Mutations at the interface of a nanobody and a Bacillaceae polyketide cyclase family protein

A helical methionine, with several nanobody side chains gathered around it, is the most distinctive residue of this site. It belongs to a Bacillaceae protein of the polyketide cyclase / dehydrase and lipid transport family, and the sequence shown may be a single domain. All structures and binding outcomes here are computed, and none is measured.

Target sequence: MANLVEEINVSQPVDKVFAFLANPENRVVMYVNVVEVVKLTAGDTTVGSKFREIRQLTNRKVGSVLEITELEQEKRVGMLSDSNGIKVLYRYFCKETAQGTNIRFEGTVITDSLRTKLMRPVLVKMLKNEDADHLLNVKKELEK

Starting nanobody: EVQLVESGGGLVQAGGSLRLSCVASGIDFDNYFIAWYRQPPGNERDWVATILYEQKFVADSVKGRFTVSRDNAKNTLYLQMNSLEPEDTATYYCWDFWKDIWGQGTLVTVSS

Predicted starting complex, target first:
Amino acid sequence: MANLVEEINVSQPVDKVFAFLANPENRVVMYVNVVEVVKLTAGDTTVGSKFREIRQLTNRKVGSVLEITELEQEKRVGMLSDSNGIKVLYRYFCKETAQGTNIRFEGTVITDSLRTKLMRPVLVKMLKNEDADHLLNVKKELEK
Amino acid sequence: EVQLVESGGGLVQAGGSLRLSCVASGIDFDNYFIAWYRQPPGNERDWVATILYEQKFVADSVKGRFTVSRDNAKNTLYLQMNSLEPEDTATYYCWDFWKDIWGQGTLVTVSS
């Protein structure tokens, strides 16, 4: 079960909305603290493609690796973020509507060790703090 | 060799305040994930508060009463506990996520 679920409607066609979400390089405009996303794997994006994401903190940068875990064109894309063993699964679902596209986001903290199980409440709160408003940024960018 | 030492516990009347300290050694304080837990008598350890990188988190049960902070120059994590209640009575521990190391704990007793 997802720890964070958000939905938003965007007045843009599903192919445009999905292409935006399925390109992790666009995370620099989705999150205020993401300053760089660089593709690590060659070729077109597919399941297994990896990206390095850099976040700016007050006095340092922190990196994570994103791996595409599912990709169904114009319907869904999933990616697993791994930041030194702190893992979050991001899933986006697109559905065409009369006025554009509905986006459903599911964020899930992966607790695959005793340490992460112990800190699950903190990791869930971190997910909610960092990701609760990112769909508003997506909408704003796509509806310019 | 990572070591965590808690201090600042004691007996306090309900409504009072205490500040707990967790002094860390053998850790790069800027890179680590340290949390406060507490264990009430006869109960399991419960999460209280944490700093993860630059974000501060507190448990819902103590929100608005407890705050967490750190002093990197002193390698010290603090827990400021205000408006204490008898149910806050517990042994308070700090825990380093990256090394999975606990301190020895400091007892807080809140009398009615």

Numbering is sequential along each chain and follows no antibody scheme. The methionine is target Met119, on a helical face that includes Arg115, Leu118, Val122, Lys125, Met126 and Asn129. Target loops at Leu57 to Arg60 and Asn84 to Ile86 also border the binder. Every mutation is made in the binder, and each variant is built on and compared with the incumbent, the best design so far.

Variant 1 has leucine in place of Ala35, a CDR1 residue resting on target Met119. The predicted outcome is a gain in binding, and the variant becomes the incumbent. Leu35 only grazes target Met119 and Val122, while binder Trp47 reaches target Pro121 and some neighbouring packing is lost. The larger side chain may fill nonpolar space better, though its light contacts do not establish this.

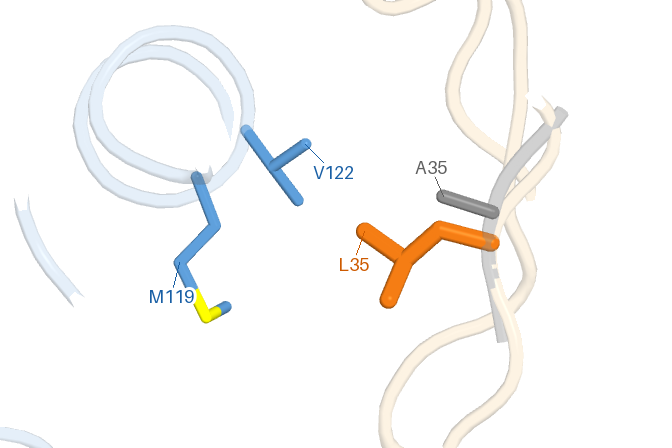
Leucine in place of Ala35 beside target Met119 and Val122, with the old side chain gray, the new one orange and the target's residues blue. These views use one predicted model apiece and draw its polar contacts as dashes; only those that persist from model to model count as bonds in the text.

Variant 2 has proline in place of Leu35, which grazes target Met119 and Val122, and arginine in place of Tyr53. That CDR2 tyrosine lies against target Leu57, Val62 and Met126 and hydrogen bonds to Ser83. Predicted binding is down, and the incumbent stays. Pro35 touches Met119. Arg53 forms a salt bridge with target Glu130, but loses Val62 and approaches the like charge of target Arg55. Either that repulsion or backbone strain from proline could be responsible.

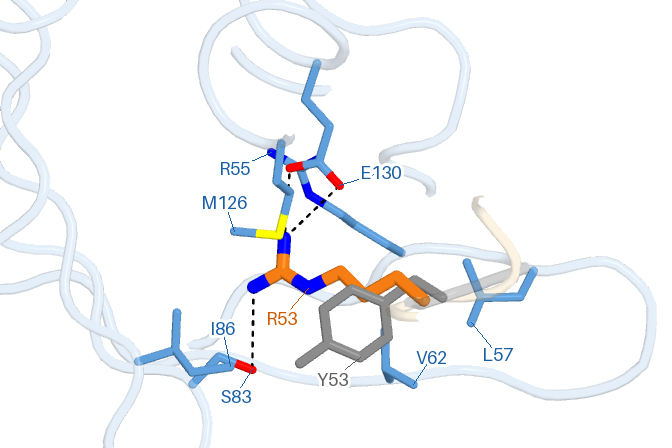
Arginine in place of Tyr53, with target Arg55, Leu57, Val62, Ser83, Met126 and Glu130.

Variant 3 has tyrosine in place of Trp95, the CDR3 residue lying against target Arg115 and Leu118. Its predicted binding underperforms the incumbent, so tryptophan is kept. Tyr95 loses Leu118 and only brushes Arg115, suggesting that the broader indole ring is needed to span them.

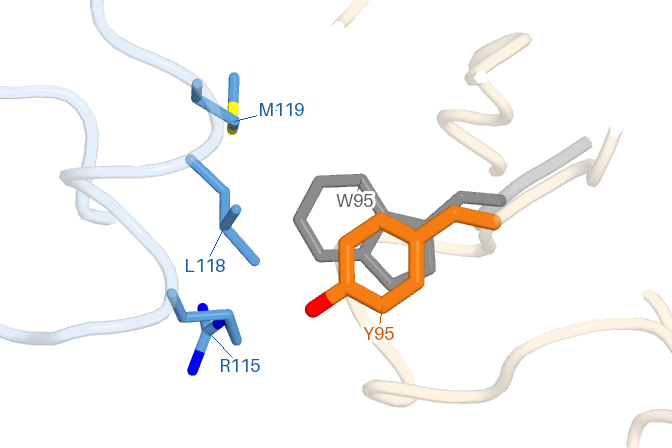
Tyrosine in place of Trp95, with target Arg115, Leu118 and Met119.

Variant 4 has glutamate in place of Asp30, a CDR1 residue in faint contact with target Arg60. The mutation appears to have no real effect on predicted binding and is not retained. Glu30 hydrogen bonds to Arg60 through its backbone, so the longer acidic side chain seems to add little of its own.

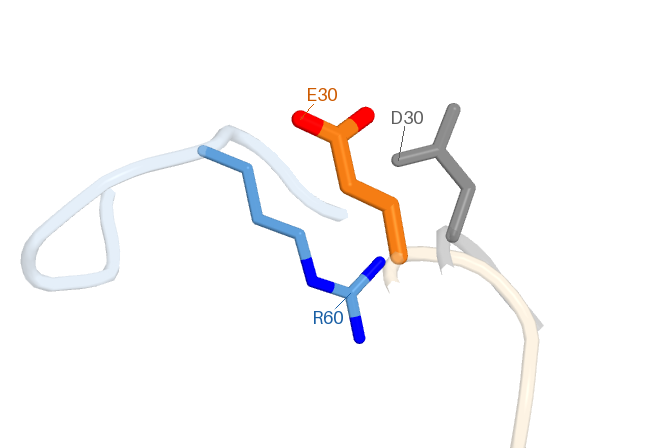
Glutamate in place of Asp30, with target Arg60.

Variant 5 has glutamine in place of Asn31, which now lacks any steady target contact, and valine in place of Phe33, which lies against target Ile86 and Met119. Once these CDR1 mutations are made, the modelled interaction is strengthened, and both are carried forward. Gln31 grazes target Arg60, and Val33 keeps only Met119. Binder Leu52 gains target Met119 and Val122, and binder Phe57 regains Val122. Removing the ring may let CDR2 settle closer, but neither mutation can be credited alone.

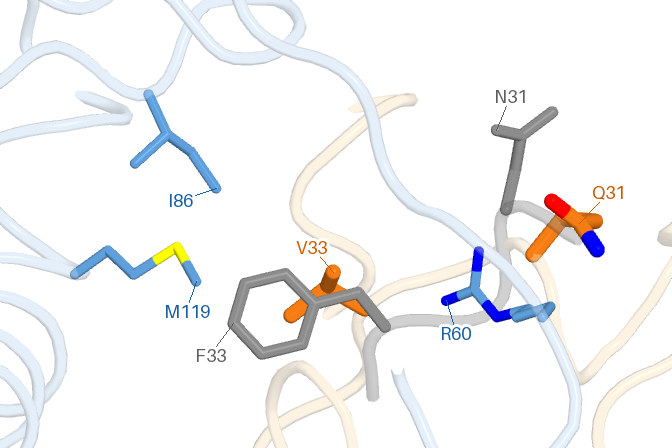
Valine in place of Phe33 and glutamine in place of Asn31, with target Arg60, Ile86 and Met119.

Variant 6 has leucine in place of Val33, whose partner is target Met119. This leaves an about equally good binder in the prediction, and valine stays. Leu33 also rests on Met119, which gains contact with binder Leu35 and Trp95 but loses binder Leu52. The extra bulk seems merely to redistribute the packing.

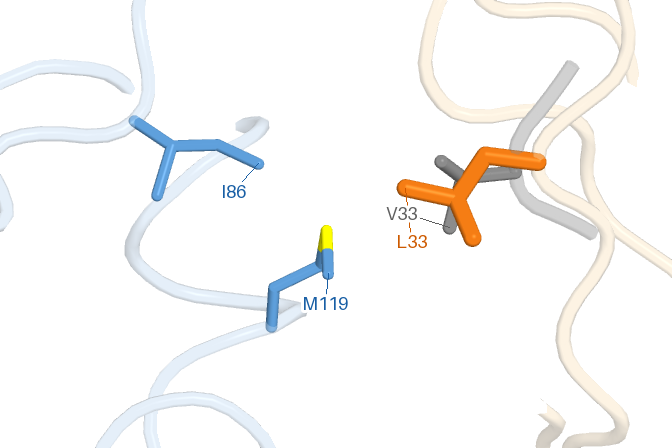
Leucine in place of Val33, with target Ile86 and Met119.

Variant 7 has tyrosine in place of Phe57, a CDR2 residue lying across target Val122, Lys125 and Met126. The computed outcome is a gain in binding, making this the incumbent. Tyr57 keeps Lys125 and Met126 and hydrogen bonds to target Asn129, which binder Gln55 releases. The likely advantage is that one side chain now supplies both ring packing and a polar anchor.

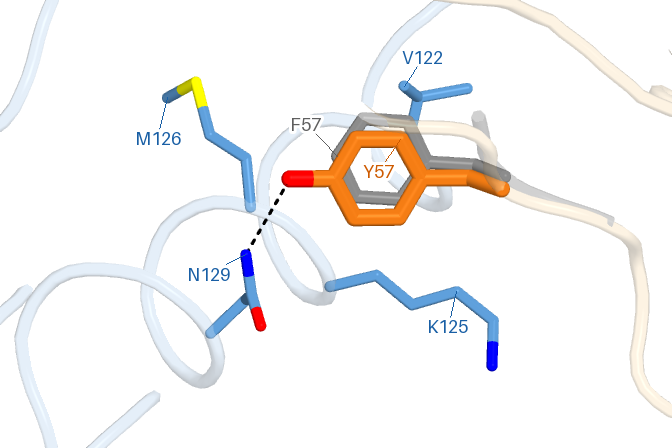
Tyrosine in place of Phe57, with target Val122, Lys125, Met126 and Asn129.

Variant 8 has aspartate in place of Glu54, a CDR2 residue that packs against target Leu57 and Thr58 and hydrogen bonds to the backbone and side chain of Thr58. Predicted binding is flat, and glutamate stays. Asp54 preserves the hydrogen bonding but packs only against Leu57, while binder Arg70 comes near the like-charged target Arg60. Either acid seems able to engage this loop.

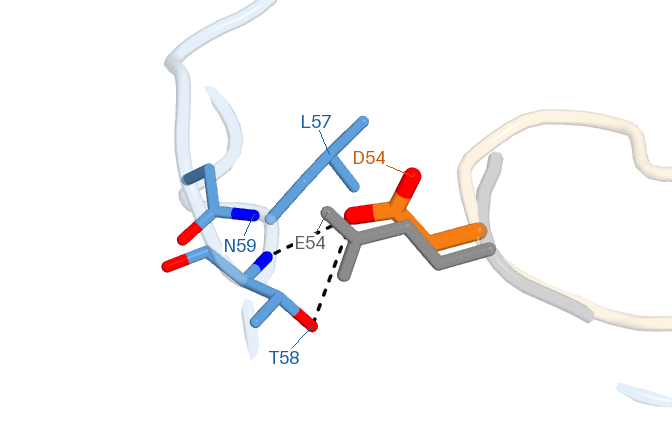
Aspartate in place of Glu54, with target Leu57, Thr58 and Asn59.

Variant 9 has threonine in place of Tyr57, which covers target Lys125 and Met126 and hydrogen bonds to Asn129. Its predicted binding falls far short of the incumbent's, and it is discarded. Thr57 makes only glancing contact with target Val122, Lys125 and Asn129. It has a hydroxyl but probably lacks the reach to bond to Asn129 or cover Met126.

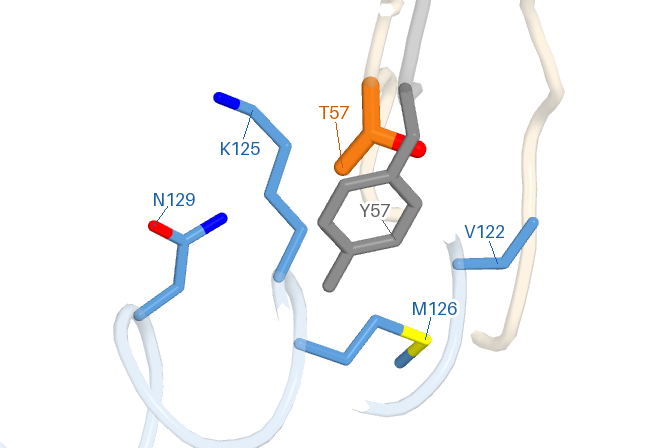
Threonine in place of Tyr57, with target Val122, Lys125, Met126 and Asn129.

Variant 10 has serine in place of Tyr57, the same ring spanning target Lys125, Met126 and Asn129. The mutation appears to impair predicted binding severely, so tyrosine remains. Ser57 touches only Lys125. Added packing of binder Leu35 on target Val122 and binder Trp98 on target Ile86 apparently cannot make up for the missing ring and hydrogen bond.

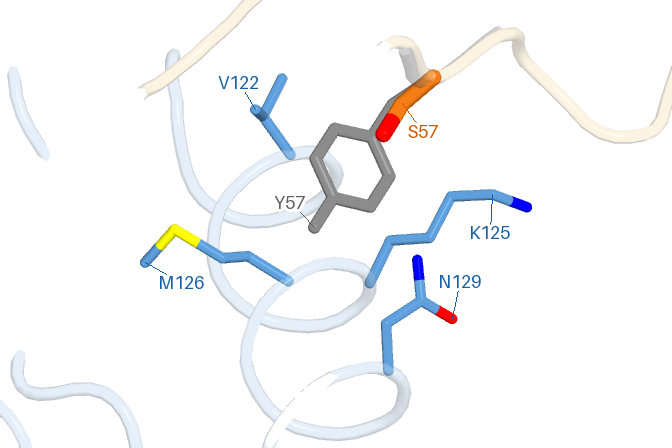
Serine in place of Tyr57, with target Val122, Lys125, Met126 and Asn129.

Variant 11 has glutamate in place of Leu35, which now sits against target Met119. With this mutation the modelled interaction is badly undermined, and leucine is kept. The complex cannot be modelled reliably, so no new contacts can be assigned. Burying a carboxylate against a nonpolar patch is a plausible cause.

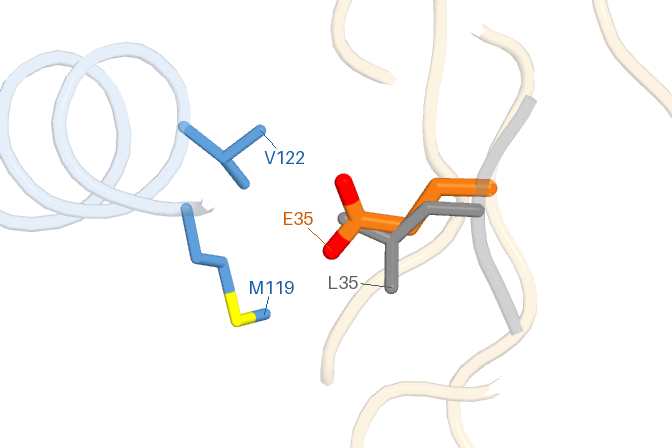
Glutamate in place of Leu35, with target Met119 and Val122.

Variant 12 has aspartate in place of Val33, by now only brushing target Met119. This leaves a stronger predicted binder, which becomes the incumbent. Asp33 forms a salt bridge with target Arg60. Binder Gln31 also packs against Arg60, bonds to it through its own backbone and hydrogen bonds to the backbone of target Asn59, although binder Tyr53 loses its bond to target Ser83. Unlike position 35, this position offers an acid a positive partner, and the pairing probably secures CDR1 against the loop.

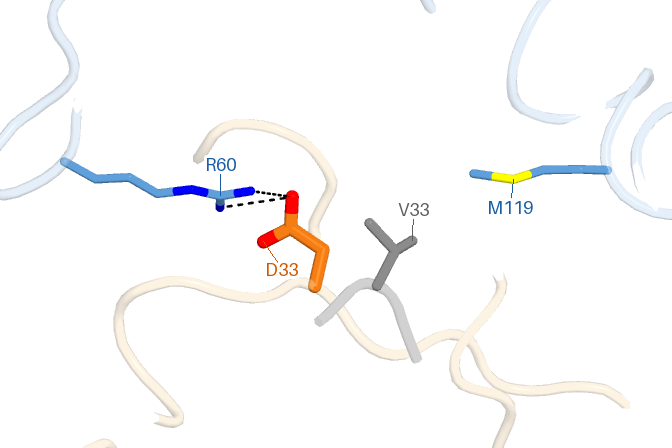
Aspartate in place of Val33, with target Arg60 and Met119.

Variant 13 has glutamine in place of Tyr32, a CDR1 residue grazing target Arg60, and lysine in place of Asp100, a CDR3 residue lying against target Arg115. The predicted outcome is a large loss of binding, and neither mutation is kept. No dependable binding arrangement emerges. Lysine may repel Arg115, but losing the tyrosine could also unsettle CDR1.

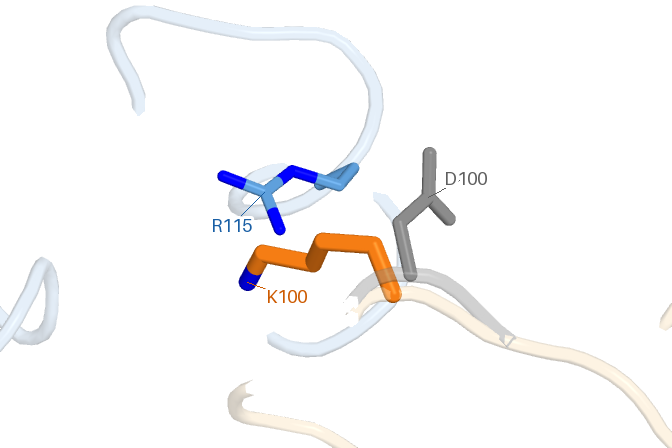
Lysine in place of Asp100 near target Arg115, with the variant laid onto the earlier design's pose.

Variant 14 has tyrosine in place of Asp33, the salt-bridge partner of target Arg60. Predicted binding is sharply down, so aspartate stays. Tyr33 packs against target Ile86, and binder Tyr53 recovers its bond to target Ser83, but the salt bridge and Gln31's contacts with the target loop disappear. Holding that loop seems to matter more than nonpolar contact here.

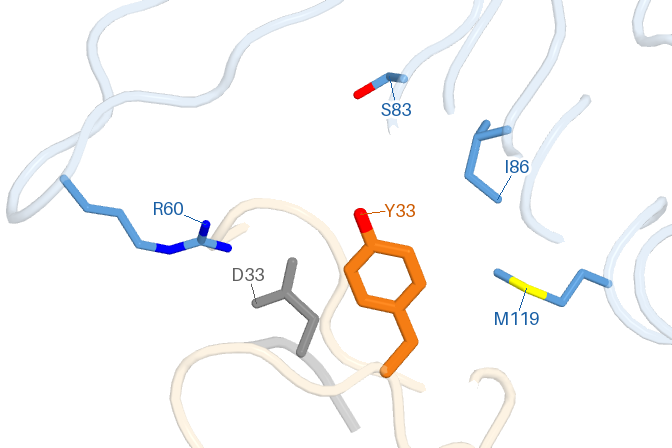
Tyrosine in place of Asp33, with target Arg60, Ser83, Ile86 and Met119.

Variant 15 has tyrosine in place of Phe97, a CDR3 residue that contacts target Gly85, Arg115, Thr116 and Met119 and bonds to Arg115 through its backbone. Its predicted binding parallels the incumbent's, and phenylalanine stays. Tyr97 keeps the helix contacts, touches target Ile86 and hydrogen bonds to the backbone of target Asn84. Binder Trp98 loses those same loop contacts, so the exchange probably cancels out.

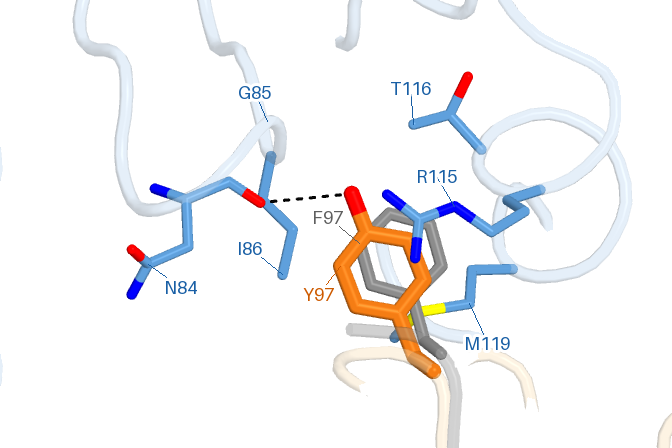
Tyrosine in place of Phe97, with target Asn84, Gly85, Ile86, Arg115, Thr116 and Met119.

Variant 16 has serine in place of Asp100, which rests against target Arg115. The mutation appears to impair predicted binding and is dropped. Ser100 scarcely reaches Arg115, binder Phe97 loses target Gly85, and binder Trp98 loses its bond to target Asn84, despite some gains in CDR2. Aspartate may both complement the arginine and help position CDR3, although no salt bridge is modelled.

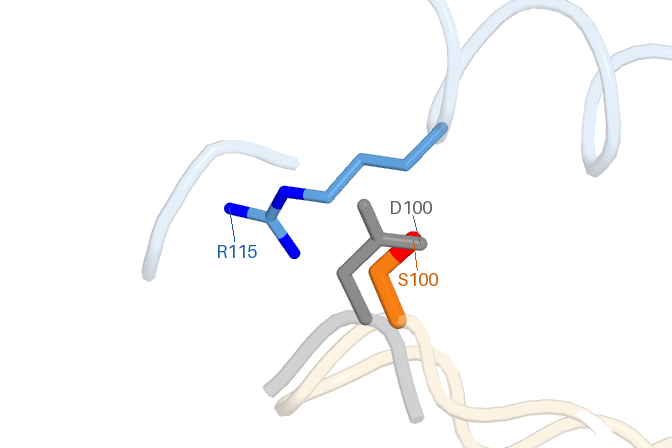
Serine in place of Asp100, with target Arg115.

Variant 17 has phenylalanine in place of Tyr32, which grazes target Arg60, and glutamate in place of Asp100, next to target Arg115. Once both are made, the modelled interaction is weakened, and the incumbent stands. Phe32 has no stable target contact. Glu100 still meets Arg115, but binder Phe97 loses target Gly85 and Thr116, and the bond from binder Trp98 to target Asn84 is gone. The longer acid may shift CDR3, though its effect cannot be separated from that of Phe32.

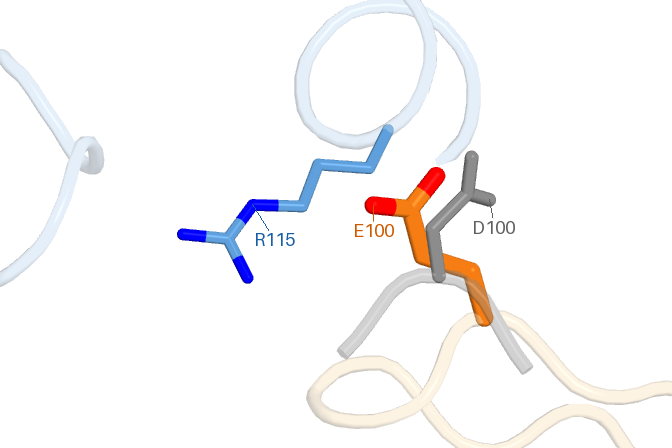
Glutamate in place of Asp100, with target Arg115.

Variant 18 has histidine in place of Tyr57, which lies along target Lys125, Met126 and Asn129 and hydrogen bonds to the last. This leaves a much weaker predicted binder, and tyrosine is kept. His57 retains Met126 and the hydrogen bond but no longer packs against Lys125 or Asn129, and some CDR3 contacts with the target also go. The hydrogen bond thus seems insufficient without the larger, less polar ring.

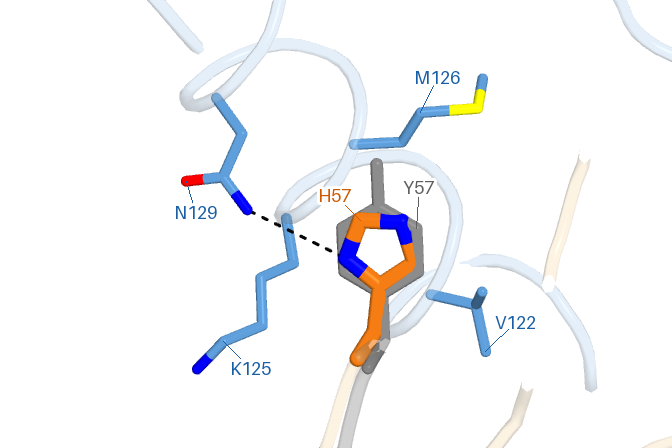
Histidine in place of Tyr57, with target Val122, Lys125, Met126 and Asn129.

The best design overall is variant 12, which differs from the start at Gln31, Asp33, Leu35 and Tyr57. It is predicted to bind far better than the starting nanobody, and its interface is modelled with confidence.

Final nanobody: EVQLVESGGGLVQAGGSLRLSCVASGIDFDQYDILWYRQPPGNERDWVATILYEQKYVADSVKGRFTVSRDNAKNTLYLQMNSLEPEDTATYYCWDFWKDIWGQGTLVTVSS

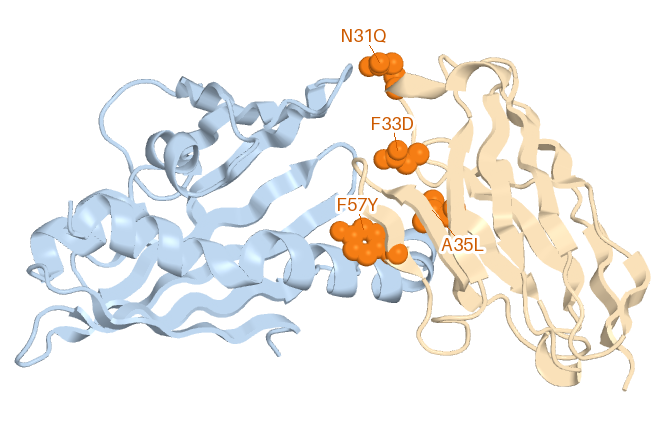
The whole final complex, with the target pale blue, the binder pale orange and the side chains that differ from the start as orange spheres.

Against this target, the predictions favor a nonpolar centre with well-placed polar groups around it. On the helix, they favor leucine at binder position 35 against target Met119 and Val122, tryptophan at 95 across target Arg115 and Leu118, and phenylalanine or tyrosine at 97. Position 57 does best with tyrosine, whose ring covers target Lys125 and Met126 while its hydroxyl reaches Asn129. Binder Tyr37, Trp47, Leu52 and Trp98 and the salt bridge from binder Asp60 to target Lys125 also carry the modelled interface, but are never varied.

At the edges, the predictions favor aspartate at binder position 33 to pair with target Arg60, accompanied by Gln31, either acid at 54 for target Thr58, and aspartate at 100 beside target Arg115. They disfavor an acid at 35, a smaller ring at 95, a small polar residue or histidine at 57, tyrosine at 33 and serine at 100. Positive charges at 53 and 100, both near target arginines, and proline at 35 also look best avoided, though each is seen only alongside another mutation.